Q: The target is a MoaD/ThiS family protein from Streptosporangiales: MTTFRVSGALLRFTDFQPRLRVADGTVQSAIDELVGRYPGMAEVLYDRNGRLRRTHRFALNGELLTGRFLHLEVGSDDQIDILLAVSGG

The starting antibody Fv, numbered sequentially along each chain, is: VH: EVQLVESGGGLVKPGGSLRLSCAASGFTFSDYAMSWVRQTPEKRLEWVATISARGNRRYFPDSVQGRFTISRDNAKNSLYLQMNSLRAEDTAVYYCARIEKTEFMRAMDSWGQGTTVTVSS VL: DIVMTQTPLSLSVTPGQPASISCKSSQSLEDYTDKNYLNWYLQKPGQSPQLLIYLASNRYSGVPDRFSGSGSGTDFTLKISRVEAEDVGVYYCLQLYDYPYTFGGGTKVEIK

Structure prediction before any mutation:
């Protein structure tokens, strides 16, 4: 089981559960399971075209994910965090 | 002051093995992903491996996948590269690098001085 | 794999004159939050590479303001407004957008 960590304003979408266990797989399958369990999270993470919104990012083991990150493997030692995106530099 | 010091380079025959070490100081080693980057005699830079801060995830390009292993000992502030089945094209200066992967910065922001690996008959 | 192409391969520059180096990627380095994961590095003679620019345009701490980065997507530029003797070396771009991480081939800058 992979750990999904949710904090701050996102807690209201997971019945205030800050840590969620999801099946091992990929980053995509972990998000799919989270959204399937908590449908309100879908509107937070995706726009109406099914694309990730610019408002949130994902980290794996504390490290920001970029590129084709949805295909990356995740397993029982992994933690995925949802982060607020930071504009500019 | 961030310091990274590589060691373990040398001359090795094709098919041989070599283990590189990188000693880290001046920062909280366990907070950072670490990478190995090599520079060929033609001065090309090639990424070789990255290991997550916790050591639970490792990434490699196809050129070394299955031959090289990256590891770390966070208690000793040390990073390692085990190189097996070495080939002539693995001849390079091997650098250890700290890699920042945050919303604010994504960079190899500190590099060691390198250790030379020569693979020759 | 994302191929990084640098031009020119070398520059010979009169001291005090500007220099410009191009880096082009085979795929966009811009993510869905509009950030571009392109670094610039300088390797001075006998030294290891040192970071100059991250996120395409941000100067790393301690880097002189004569260095500037620009560009987005697939086209990036490093400019040196007035080349000094200490700027001699090989400049590399690096993408940290997607695995495998890849460097440009390098641009040698020297003083004539």
């Amino acid at each position: 089981m992979t750990t999904f960590r949710v904090s701050g304003a996102l807690l209201r979408f997971t019945d205030f559960q800050p840590r969620l266990r999801v099946a091992d797989g990929t980053v995509q399958s972990a998000i799919d399971e989270l959204v399937g369990r908590y449908p309100g999270m879908a509107e937070v993470l995706y726009d109406r075209n099914g694309r990730l919104r610019r408002t949130h990012r994902f980290a794996l083991n504390g490290e920001l994910l970029t590129g084709r990150f949805l295909h990356l493997e995740v397993g029982s030692d992994d933690q995925i965090d949802i982060l607020l995106a930071v504009s500019g530099g | 002051e961030v310091q990274l010091v590589e060691s373990g380079g040398g001359l090795v025959k094709p098919g041989g093995s070599l283990r590189l070490s990188c000693a880290a100081s001046g920062f909280t080693f366990s907070d950072y992903a670490m990478s190995w980057v090599r520079q060929t005699p033609e001065k090309r830079l090639e990424w070789v491996a990255t290991i997550s801060a916790r050591g639970n995830r490792r990434y490699f390009p196809d050129s070394v996948q299955g031959r090289f292993t990256i590891s770390r000992d966070n208690a000793k502030n040390s990073l390692y590269l085990q190189m097996n089945s070495l080939r002539a094209e693995d001849t390079a200066v091997y650098y250890c690098a700290r890699i920042e992967k945050t919303e604010f910065m994504r960079a190899m922001d500190s590099w060691g001085q390198g250790t030379t690996v020569t693979v020759s008959s | 794999d994302i191929v990084m192409t640098q031009t020119p391969l070398s520059l010979s520059v009169t001291p005090g004159q500007p220099a410009s180096i191009s880096c082009k990627s085979s795929q966009s380095l811009e993510d869905y939050t509009d950030k571009n994961y392109l670094n610039w590095y300088l390797q001075k003679p006998g030294q290891s590479p040192q970071l100059l620019i991250y996120l395409a345009s941000n100067r790393y701490s301690g880097v002189p303001d004569r260095f500037s980065g620009s560009g987005s997507g697939t086209d990036f530029t490093l400019k040196i407004s007035r080349v000094e003797a200490e700027d001699v070396g090989v400049y590399y771009c690096l993408q940290l957008y997607d695995y495998p991480y890849t460097f440009g081939g390098g641009t040698k800058v020297e003083i004539k």

A: All structures and binding effects here are computed, and would need confirming by experiment.

Q: In the model, does light-chain D34→A in CDR-L1 tighten or loosen the complex?

A: It loosens the modelled complex. Aspartate forms a salt bridge with target R54, which alanine hardly reaches, so the lost charge pair is the likely cost. The starting design remains the baseline.

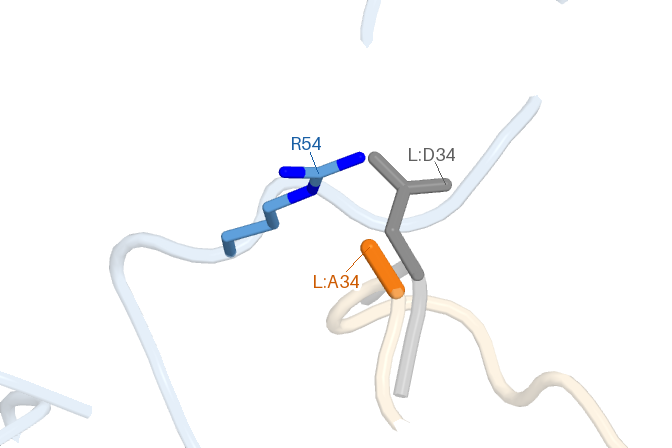
Light-chain D34→A beside target R54, with the old binder laid onto the new pose (old side chain gray, new orange, target blue). Each close-up shows one of several predicted models, with close polar atoms joined by dashes; a bond that most other predictions lack is treated as absent in the text.

Q: What's the verdict on light-chain Y32→F, in the same loop?

A: Unfavourable, with weaker predicted binding. Tyrosine lies against target L52, R53, R54, R57 and F69 and hydrogen-bonds to the backbone of H56. Phenylalanine lacks the hydroxyl and loses that bond, along with target L52, R53 and F69. New contacts with target A85 and the R54 backbone apparently don't compensate.

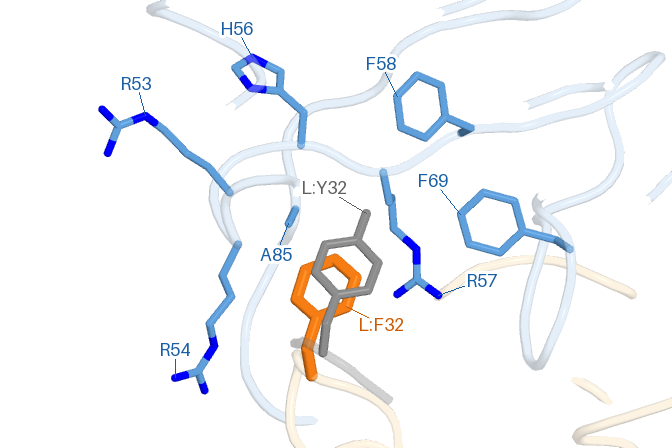
Light-chain Y32→F among target R54, H56, F69 and A85.

Q: Before I order light-chain Y32→R, does it hurt binding?

A: Yes, predicted binding suffers. Arginine hydrogen-bonds to the target backbone at R53 and H56 but packs only against L52, and heavy-chain E103 loses its salt bridge to target R57. Hydrogen bonds alone seem a poor substitute for the ring.

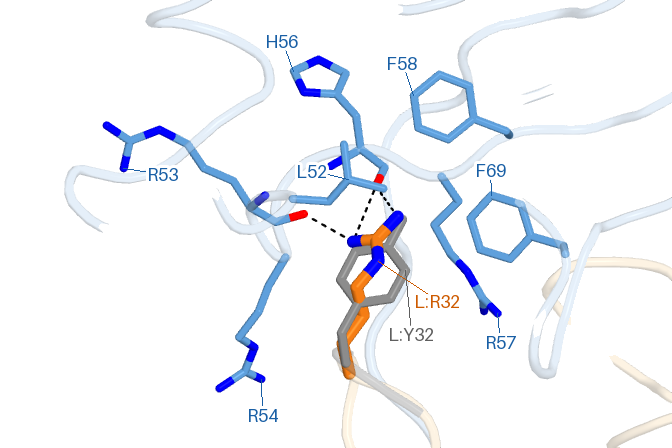
Light-chain Y32→R among target L52, R53, H56 and R57.

Q: Does heavy-chain R57→F in CDR-H2 strengthen or weaken the complex?

A: It's predicted to weaken it greatly. Arginine pairs with target D78 and hydrogen-bonds to the backbone of target E73. A phenyl ring can do neither, which may be why, though this variant can't be placed reliably on the target.

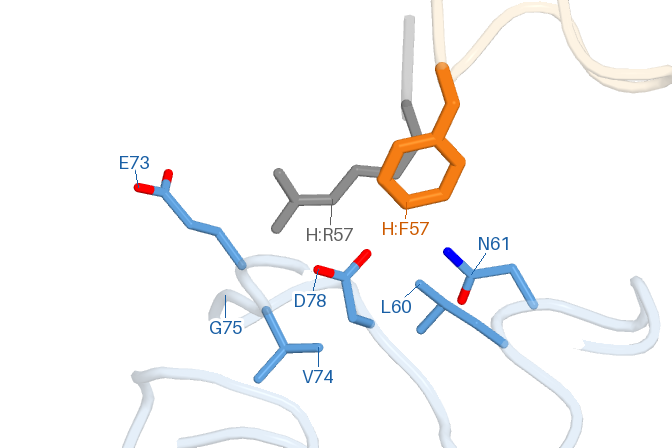
Heavy-chain R57→F near target L60, E73 and D78.

Q: Does heavy-chain R57→Q tighten or loosen it?

A: It tightens the modelled complex. Glutamine replaces both of arginine's contacts with a hydrogen bond to target D78, while heavy-chain N56 loses its own bond to that residue. The contacts don't explain the gain, but a smaller polar side chain may fit better. This becomes the baseline.

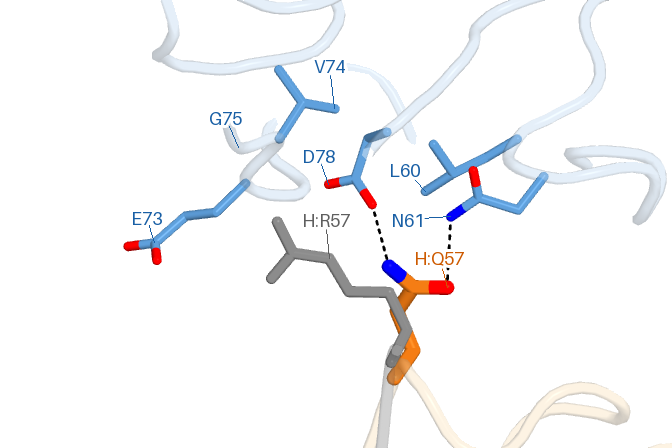
Heavy-chain R57→Q near target L60, E73 and D78.

Q: What's the verdict on heavy-chain Y59→N, also in CDR-H2?

A: Unfavourable: computed binding weakens. Tyrosine only grazes target L72, and asparagine finds no lasting partner. Heavy-chain R54 also loses a hydrogen bond to target N61, so the ring may help position the loop.

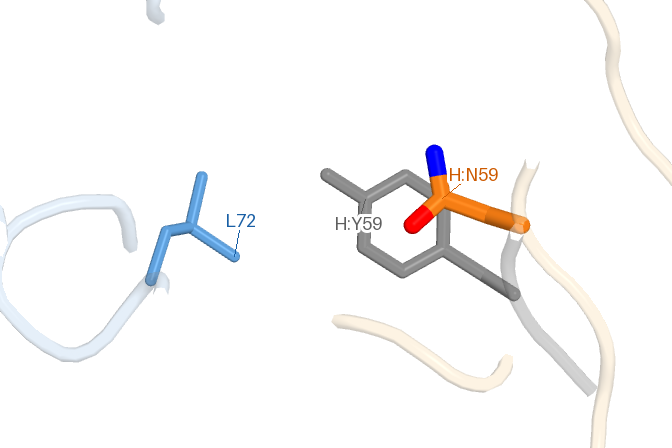
Heavy-chain Y59→N beside target L72.

Q: Before heavy-chain E103→W in CDR-H3 goes on the order sheet, does it hurt?

A: Yes, predicted binding suffers badly. In the baseline, glutamate forms a salt bridge with target R57. Tryptophan removes the charge and adds bulk, and no dependable bound arrangement emerges.

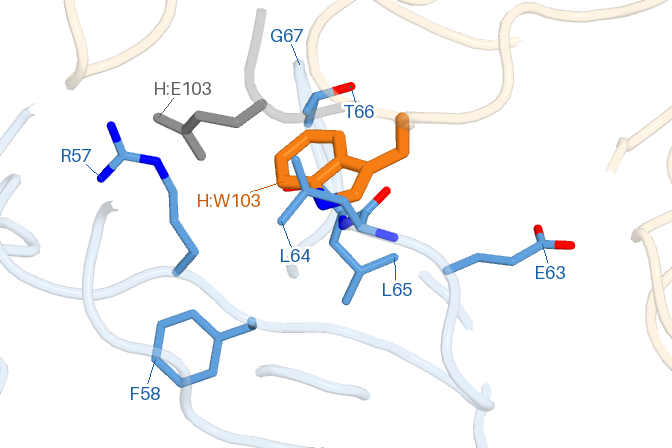
Heavy-chain E103→W laid onto the earlier design's pose, near target R57, L64 and T66.

Q: Does heavy-chain E103→I strengthen or weaken the complex?

A: It weakens it sharply in the prediction, again leaving the binding geometry uncertain. Two differently shaped hydrophobic residues both fare poorly, suggesting that the charge facing target R57 is what matters.

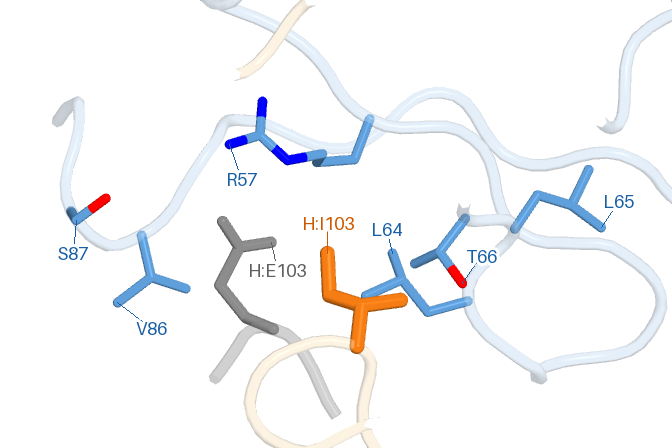
Heavy-chain E103→I laid onto the earlier design's pose, near target R57, L64 and V86.

Q: Does light-chain Y32→A tighten or loosen the complex?

A: It loosens the modelled complex greatly. Tyrosine's broad packing and its bond to target H56 give way to glancing contact with target R54 and A85. The antibody shifts, and heavy-chain E103 loses its salt bridge. Taken together, the swaps here suggest an anchor that uses both ring and hydroxyl.

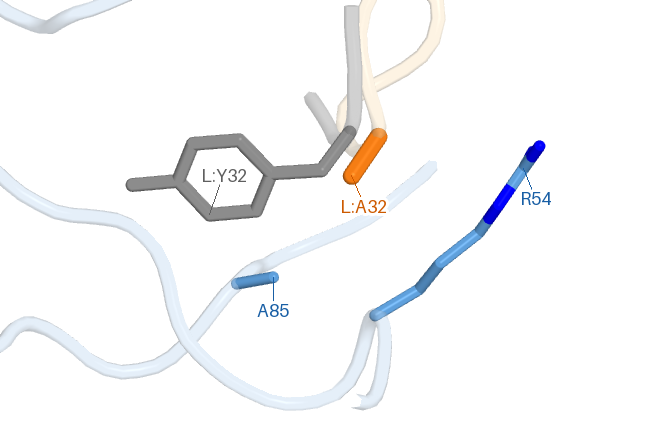
Light-chain Y32→A near target R54 and A85, with the old binder laid onto the new pose.

Q: What's the verdict on light-chain Y99→W in CDR-L3?

A: Unfavourable, with weaker binding expected. Tyrosine rests against target L72, whereas tryptophan only brushes it, perhaps because the larger ring fits less well. Heavy-chain R54 also loses its hold on target N61.

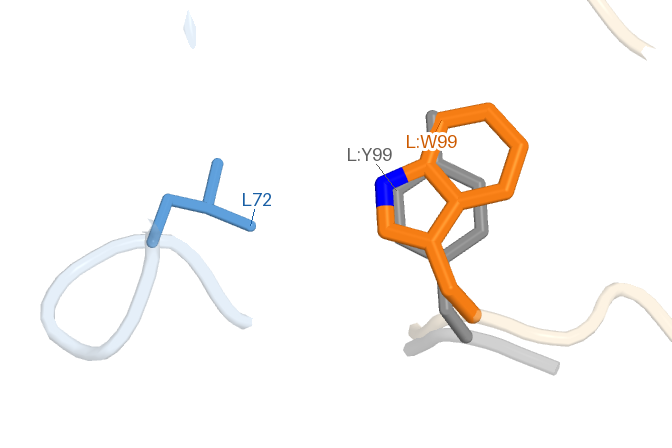
Light-chain Y99→W beside target L72.

Q: Before I order light-chain Y97→F, in that same loop, does it hurt binding?

A: No, it's predicted to be essentially neutral. Either residue packs against target G67 and R68 and makes a backbone-to-backbone hydrogen bond with R68, so this hydroxyl looks dispensable. The baseline keeps tyrosine.

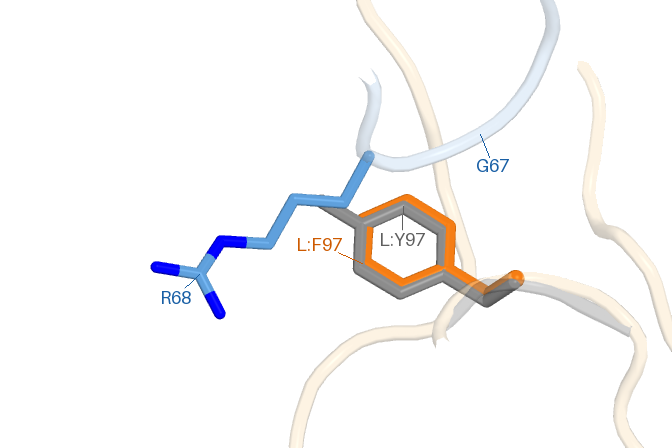
Light-chain Y97→F beside target G67 and R68.

Q: Does heavy-chain A53→K in CDR-H2 strengthen or weaken the complex?

A: It strengthens the predicted complex. Lysine keeps alanine's backbone hydrogen bond to target E63, adds one to the backbone of target G62, and lies against both. Its reach probably helps. Positive charge may also suit the nearby glutamate, although no salt bridge appears. The swap joins the baseline.

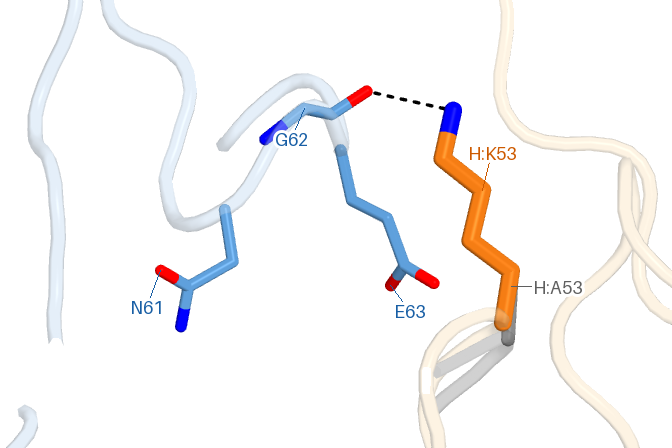
Heavy-chain A53→K beside target N61, G62 and E63.

Q: Next door, does heavy-chain R54→L tighten or loosen it?

A: Neither; the modelled complex is about as tight. Leucine gives up arginine's hydrogen bond to the backbone of target N61 but still packs against that residue, which seems sufficient. Arginine stays in the baseline.

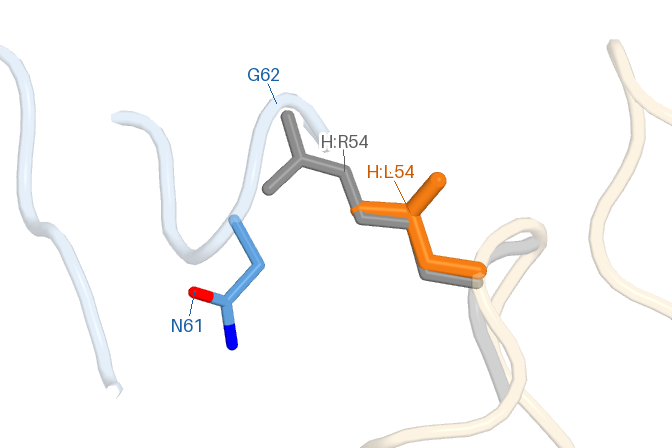
Heavy-chain R54→L beside target N61 and G62.

Q: What's the verdict on the trial of heavy-chain S52→H, also in CDR-H2?

A: Unfavourable: predicted binding drops. Serine scarcely meets target E63, while histidine presses against it. That added contact doesn't explain the loss, and serine stays.

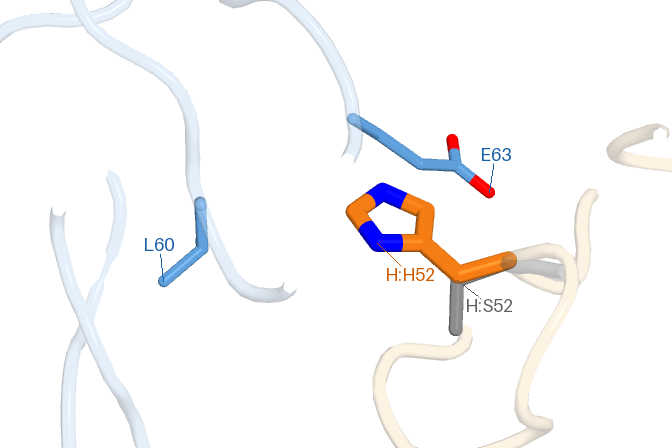
Heavy-chain S52→H near target L60 and E63.

Q: Before I order heavy-chain R106→V in CDR-H3, does it hurt binding?

A: No, it's predicted to help. Arginine's hydrogen bond to target T66 is replaced by valine packing there. Heavy-chain K101 also settles against target T66, and heavy-chain F104 against target G89. A compact nonpolar side chain may let the loop sit closer. This swap is kept.

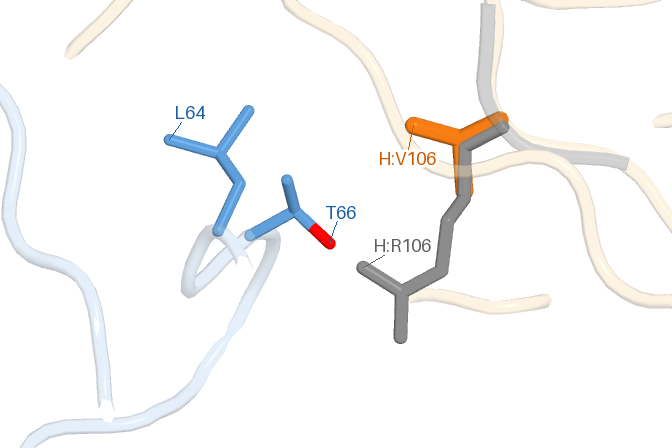
Heavy-chain R106→V near target L64 and T66.

Q: Which design comes out best overall?

A: The one combining heavy-chain A53→K, R57→Q and R106→V, with the light chain unchanged. It's predicted to bind far better than the start, with a confidently modelled interface.

Its sequence is: VH: EVQLVESGGGLVKPGGSLRLSCAASGFTFSDYAMSWVRQTPEKRLEWVATISKRGNQRYFPDSVQGRFTISRDNAKNSLYLQMNSLRAEDTAVYYCARIEKTEFMVAMDSWGQGTTVTVSS VL: DIVMTQTPLSLSVTPGQPASISCKSSQSLEDYTDKNYLNWYLQKPGQSPQLLIYLASNRYSGVPDRFSGSGSGTDFTLKISRVEAEDVGVYYCLQLYDYPYTFGGGTKVEIK

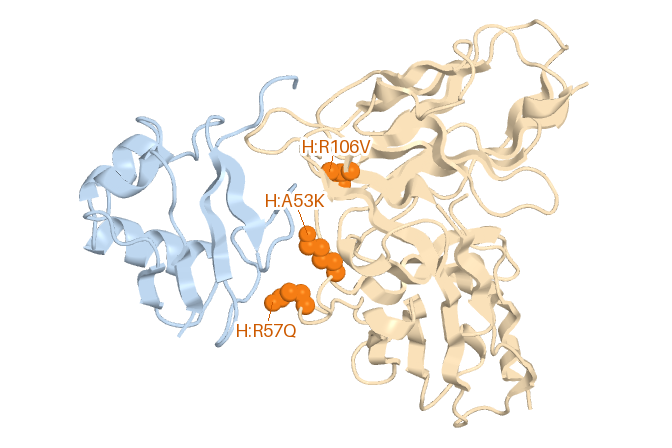
The whole final complex, with the target pale blue, the antibody pale orange and the changed side chains as orange spheres.

Q: So what does this target want from a binder?

A: The predictions favour acidic side chains facing its arginines: heavy-chain E103 opposite target R57, and light-chain D34 opposite target R54. Light-chain D98 pairs similarly with target R68, though no trial tests it. They also favour tyrosine at light-chain 32, packed among target L52, R53, R54 and F69 and bonded to the H56 backbone.

Around those anchors, the heavy chain does best with lysine at 53 along target G62 and E63, glutamine at 57 bonding to target D78, and compact valine at 106 against target T66. There is some freedom where packing is preserved: light-chain 97 accepts phenylalanine, and heavy-chain 54 accepts leucine.

The predictions argue against enlarging heavy-chain S52 to histidine or light-chain Y99 to tryptophan, and against trimming heavy-chain Y59 to asparagine. Above all, they disfavour hydrophobic replacements for heavy-chain E103, phenylalanine at heavy-chain 57, and cutting light-chain Y32 back to alanine.